# Mutations in a helical minibinder against a bacterial DNA protection protein

A tryptophan stood out at one end of the largely helical binding site on the target, the DNA starvation/stationary phase protection protein from Alphaproteobacteria. A 73-residue minibinder laid two helices across this site. All structures and changes in binding were computed, and none was measured experimentally.

Target sequence: MSKTSEILKSETKPSDMNIGLSDKYRKDTAKTLSDILSSTYRLMITSHIYHWNVVGPLFKPLHELTEAHYNDLFAATDVIAERVRALGHLAPATFSDVSSFSPSKQSVNNTQAGDMVHDLIALHETVVRKIRKTARKAGDAGDMVTEDMLTARLTFHEQALWMLRSVIS

Starting binder: SSEEAYKKLFRQYKESYEELAREYGPLYREAKQAGDSERAKKLKAEFFAKAVDAIEEYFRKFHEQADKEAAAQ

Computed backbone of the complex, before any changes:
């Protein structure tokens, strides 16, 4: 069971906000954005670890790519958290699963550049699917601000995927 | 101002994360160079856990600031 009780104490009461978005939509979207935020953090940390680790013939391109990527992902955490606050909610005080870094997943203990890249591709693809689904719901609900923010995130992730795939071609 | 308070919280979090990275990066590289795969695995897990703690502390302070503002109104 995740620890969500702190979130409820800090939330703006739903009835206090009148910006053309329903209370239910804002609550559901804040929850989904918080999940995206968590996945963004995990991807950021993983990118940073691989930045330290990469060796061999792919060193220079991967070292530079992972640095650019973790810096963007780090900044994105603030952008996403601010949008959750703007919807009248707060990002959760606890994240659900440190074990996603578990050694039992092949990607966590990668020592070869190719394995690192495949791991990053899978992580980016997972985040992209979450973002695309949420951006579509935001557009359908008339939440153009969330849709725009998430579209910018998609631009970053899909470019990152293109670059990562090119490295291991 | 309120905006400045939130910016300060993010800056403190960023500095905390960067300090963790400066501590763990060299330790991890040393373990890898020594061929100590178990120590390297442990260091990655520790860094990940502490990075999560840092992010959670940032959000906890974020909640406290928001609660303080709500009480003042």
């Amino acid at each position: 069971m995740s620890k969500t009780s702190e979130i409820l104490k800090s939330e703006t009461k739903p009835s206090d906000m009148n910006i053309g978005l329903s209370d239910k939509y804002r609550k559901d979207t804040a929850k989904t954005l918080s999940d995206i935020l968590s996945s963004t953090y995990r991807l950021m940390i993983t990118s940073h670890i691989y930045h330290w680790n990469v060796v061999g013939p792919l060193f220079k391109p991967l070292h530079e790519l992972t640095e650019a990527h973790y810096n963007d992902l780090f900044a994105a955490t603030d952008v996403i958290a601010e949008r959750v606050r703007a919807l009248g909610h707060l990002a959760p005080a606890t994240f659900s699963d440190v074990s996603s870094f578990s050694p039992s997943k092949q990607s966590v203990n990668n020592t070869q550049a190719g394995d690192m890249v495949h791991d990053l591709i899978a992580l980016h693809e997972t985040v992209v699917r979450k973002i695309r689904k949420t951006a579509r719901k935001a557009g359908d609900a008339g939440d153009m601000v969330t849709e725009d923010m998430l579209t910018a995130r998609l631009t970053f992730h899909e470019q990152a995927l293109w670059m990562l795939r090119s490295v291991i071609s | 101002s309120s905006e400045e308070a939130y910016k300060k919280l993010f800056r403190q979090y960023k500095e905390s994360y960067e300090e963790l990275a400066r501590e763990y990066g060299p330790l991890y590289r040393e373990a890898k160079q020594a061929g100590d795969s178990e120590r390297a695995k442990k260091l990655k897990a520790e860094f990940f856990a502490k990075a999560v703690d840092a992010i959670e502390e940032y959000f906890r302070k974020f909640h406290e600031q928001a609660d303080k503002e709500a009480a003042a109104q």

Each mutant was built from and compared with the reference, meaning the best design up to that point. Residues belong to the binder unless identified as the target's.

## F62V

Versus the starting design, the F62V mutant was predicted to be the stronger binder, and it became the reference. On helix 2, F62 had rested against target R85 and L90, whereas valine only grazed target L90. K7 gained salt bridges to target D78 and E82, although Y58 lost its hydrogen bond to target D78. The smaller side chain may have let this end of the binder settle differently.

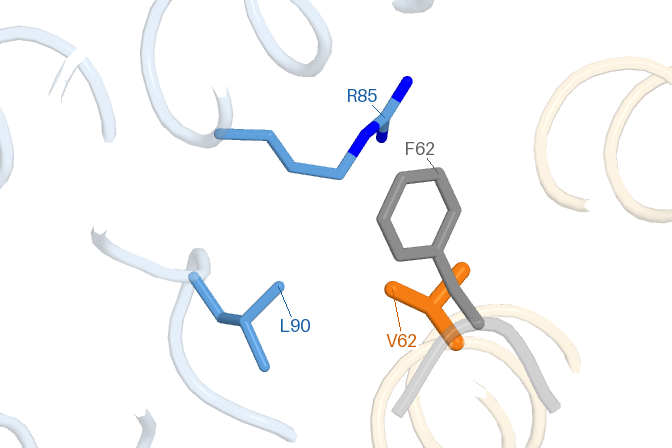
F62V beside target R85 and L90, with the old side chain in gray, the new one in orange and target residues in blue. The close-ups each come from a single predicted structure, whose polar contacts are dashed; the text follows the consensus of the predictions, so the two can differ.

## Y28L

Under Y28L, predicted affinity moved upward, and the mutation was kept. On helix 1, Y28 had contacted target W52 and N53, hydrogen-bonding to the latter. Leucine still lay against the tryptophan and bonded to the asparagine through its backbone. K44 also gained a hydrogen bond to target N53, and K32 reached target V55 and T111. A compact aliphatic group probably fitted here more easily than a phenol ring.

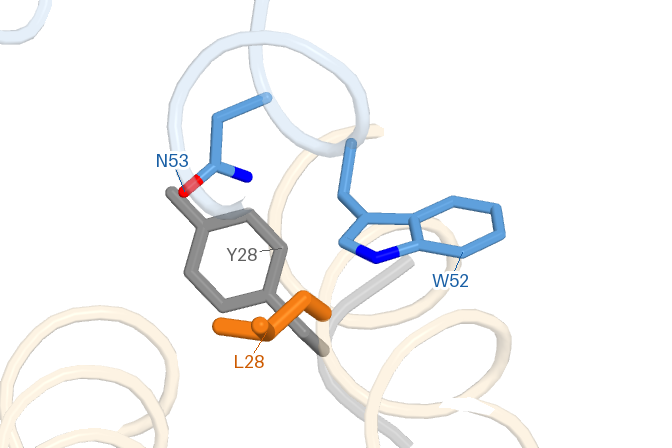
Y28L beside target W52 and N53.

## E3H and Y6D

The computed effect of E3H with Y6D was unfavorable for binding, and the pair was dropped. Early in helix 1, E3 had formed a salt bridge with target R85 while lying near the like-charged target E82; histidine made no stable contact. Aspartate at position 6 replaced tyrosine's packing against target R85 with a salt bridge. That bridge apparently did not offset the losses, but neither mutation could be blamed individually.

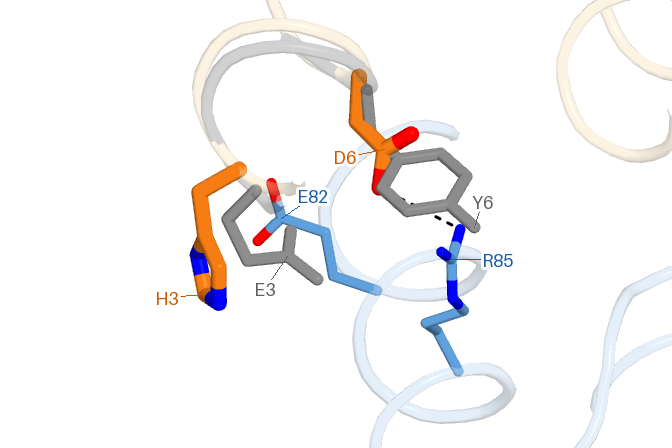
E3H and Y6D beside target E82 and R85.

## A21L and F47Y

Combining A21L and F47Y seemed to hurt predicted binding severely, so the reference stood. A21 on helix 1 had lightly touched target H48 and W52, and F47 on helix 2 had covered target I45 and I49. The mutant could not be placed reliably, leaving its contacts unknown. Crowding by leucine or a hydroxyl on a nonpolar patch could have been responsible.

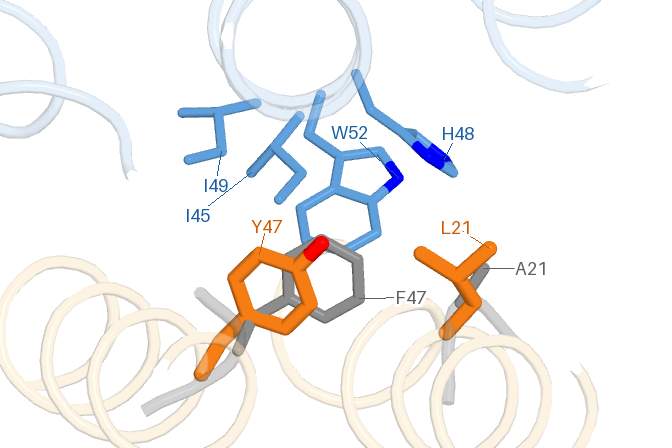
A21L and F47Y with target I45, H48, I49 and W52.

## A51M

With A51M, the target was expected to be held more weakly, and alanine was retained. Both side chains at this helix 2 position met target I45, but Y17 lost its contact with target M44, and hydrogen bonds to target N53 and T111 disappeared. The longer methionine may have pushed neighboring parts of the interface apart.

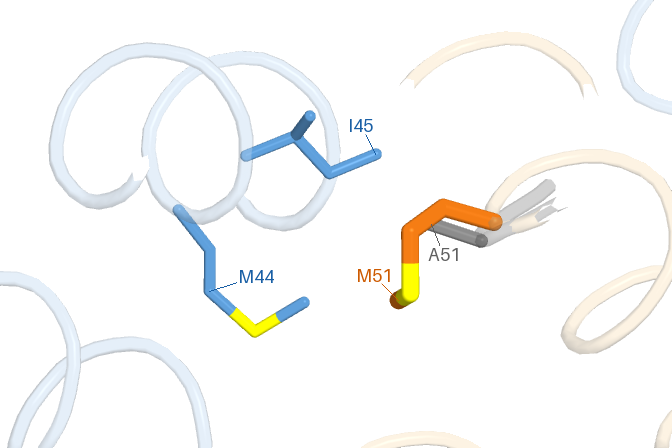
A51M beside target M44 and I45.

## Y6E

Compared with the reference, the Y6E mutant was predicted to bind about equally well and was not adopted. Glutamate exchanged tyrosine's packing against target R85 for a salt bridge, while E3 lost its own bridge to that arginine. One acidic partner may simply have replaced another.

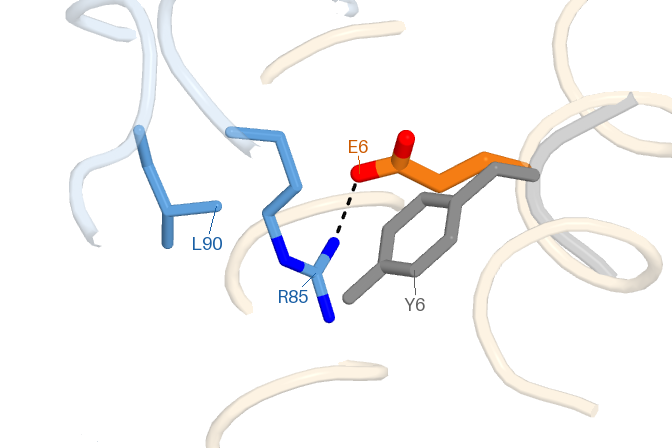
Y6E beside target R85 and L90.

## Y6Q and F59I

Under Y6Q and F59I, modelled affinity fell, and both were discarded. Glutamine only brushed target R85, against which tyrosine had packed. On helix 2, F59 had spanned target L37, Y41, A91, A93 and F95, but isoleucine reached only the last two. Poorer filling of this hydrophobic patch was a plausible cause, although F59I was not tested alone.

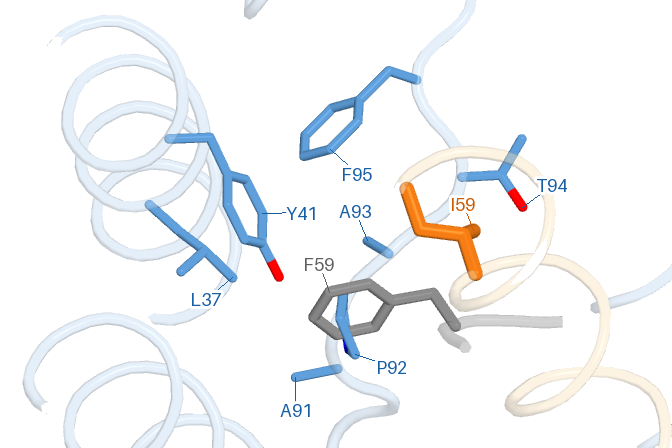
F59I among target L37, Y41, A91, P92, A93, T94 and F95.

## G25V

The predicted effect of G25V was strongly unfavorable, and glycine stayed. G25 on helix 1 had scarcely met target W52. Valine packed against that ring, but the hydrogen bonds from L28 and K44 to target N53 and from K32 to target T111 were lost. The absence of a side chain probably allowed the helix to approach the tryptophan closely.

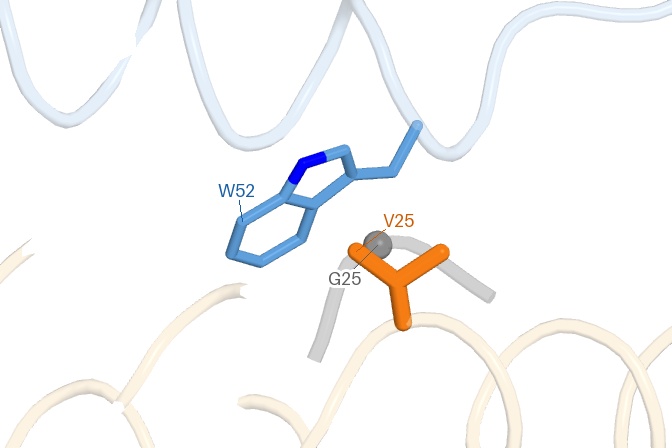
G25V beside target W52.

## E3Y

The E3Y mutation seemed to do little to computed binding and was not kept. Tyrosine gave up the salt bridge to target R85 and only skimmed target E82. Relief of the repulsion between the two glutamates may have balanced the lost attraction.

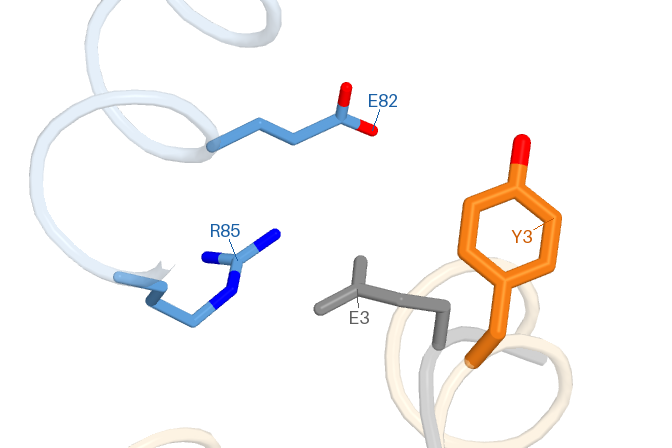
E3Y beside target E82 and R85.

## F48K

With F48K, the target was predicted to be held far more weakly, and the mutant was set aside. F48 on helix 2 had nestled against target I45, I49 and F101. Lysine instead lay against target P103 and hydrogen-bonded to its backbone, while polar contacts elsewhere were lost. A charged, flexible chain was probably a poor substitute for a ring on this nonpolar surface.

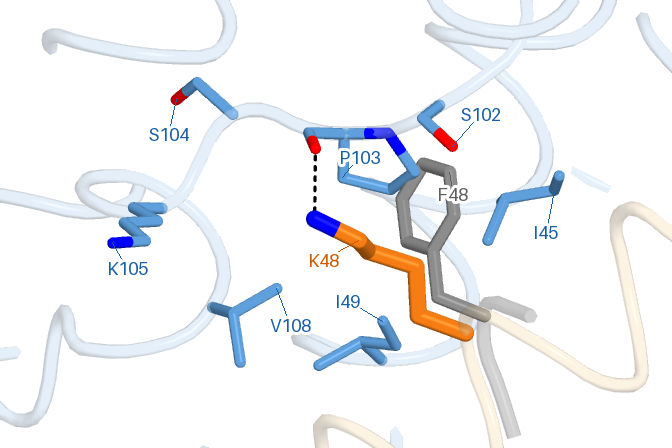
F48K among target I45, I49, S102, P103, S104, K105 and V108.

## Y17E and F47I

Against the reference, the mutant carrying Y17E and F47I was predicted to be much the weaker binder and was dropped. Y17 on helix 1 had contacted target M44, H48 and F74 and hydrogen-bonded to the histidine, while F47 had lain over target I45 and I49. No dependable binding arrangement emerged. Losing either ring, or introducing a charge at position 17, might have explained the decline.

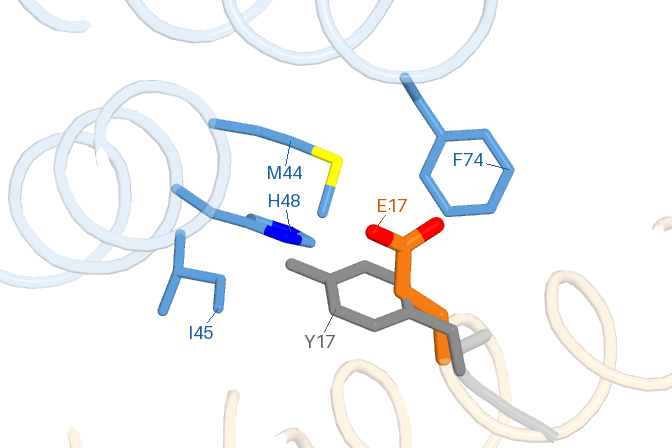
Y17E laid onto the earlier design's pose, with target M44, I45, H48 and F74.

## E56L and H63R

Under E56L and H63R, both on helix 2, predicted affinity hardly moved, and the reference was unchanged. E56 had made only glancing contacts, whereas leucine engaged target T4, L8, V98 and F101. Arginine preserved histidine's contact with target L90 but not its hydrogen bonds to the backbone of target A91 and A93. The added nonpolar contacts thus came with no net benefit.

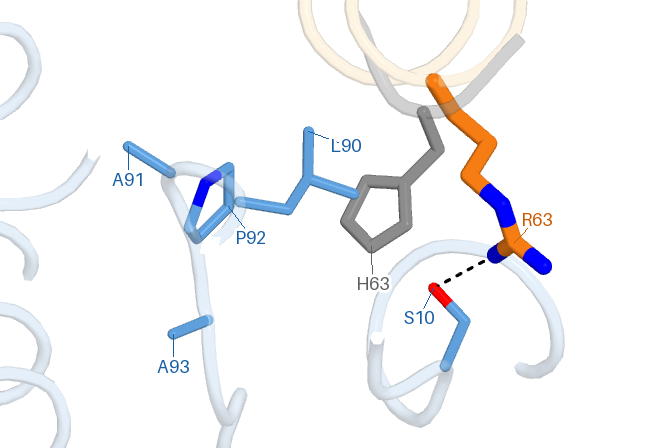
H63R with target S10, L90, A91, P92 and A93.

## L28I and K32A

The modelled effect of L28I with K32A was favorable for binding, and this mutant became the reference. Isoleucine packed against both target W52 and N53, where leucine had met the latter through a backbone hydrogen bond. One turn along helix 1, alanine gave up lysine's contacts with target V55 and T111 and also settled against target N53. A snugger fit around the asparagine may have helped, but the two contributions were not separated.

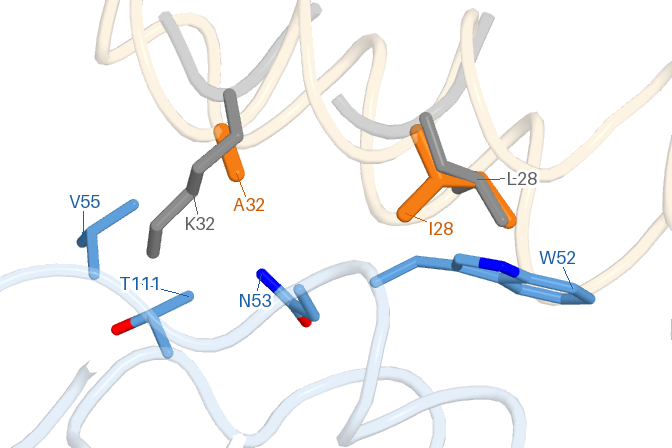
L28I and K32A with target W52, N53, V55 and T111.

## H63R

On its own, H63R seemed to leave predicted binding about the same and was not carried forward. Arginine again kept the contact with target L90 while losing the hydrogen bond to the backbone of target A91, suggesting that this bond was dispensable.

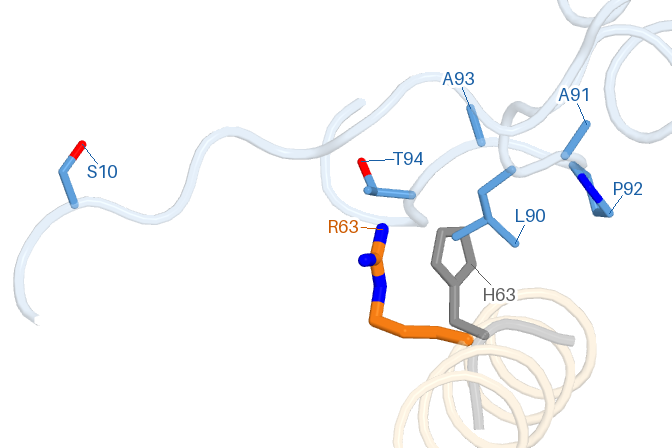
H63R with target S10, L90, A91, P92, A93 and T94.

## Y13N

With Y13N, the target was expected to be held about as tightly, and tyrosine was retained. On helix 1, packing against target F74 gave way to a hydrogen bond with target Y41. The ring may have been expendable because F10, K14 and Y17 also contacted target F74.

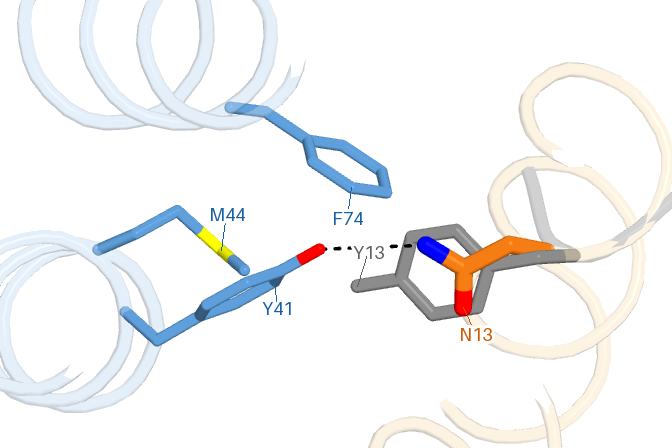
Y13N with target Y41, M44 and F74.

## The final design and the target's preferences

The best design carried F62V, Y28I (by way of leucine) and K32A, and it was predicted to bind far better than the starting design.

Final binder: SSEEAYKKLFRQYKESYEELAREYGPLIREAAQAGDSERAKKLKAEFFAKAVDAIEEYFRKVHEQADKEAAAQ

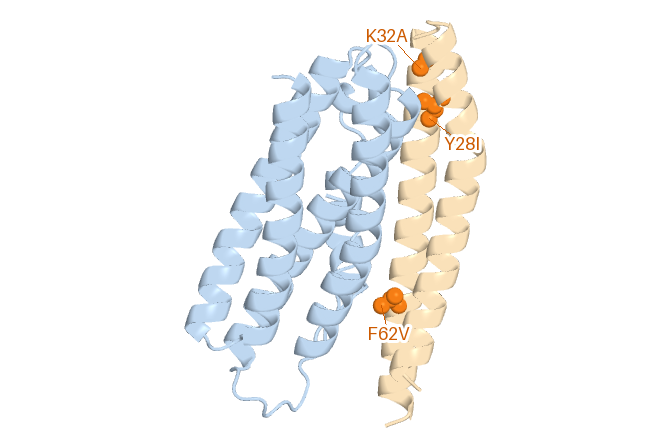
The final complex, with the target in pale blue, the binder in pale orange and side chains that differ from the start as orange spheres.

The predictions favored an aromatic core: Y17 against target M44, H48 and F74, F47 and F48 over target I45 and I49, and F59 near target L37 and Y41. The evidence was clearest for F48, since the others were changed only in pairs. Around target W52 and N53, they favored glycine at position 25 and isoleucine at 28 together with alanine at 32, with K44 supplying hydrogen bonds nearby. Valine was preferred to phenylalanine at 62, while positions 3, 6, 13 and 63 each tolerated a single substitution.

The predictions argued against extra bulk at positions 25 and 51, and possibly 21, and against replacing core rings with charged side chains. Overall, they favored large rings on the target's hydrophobic patches and compact side chains where the binder's helices passed close to its surface.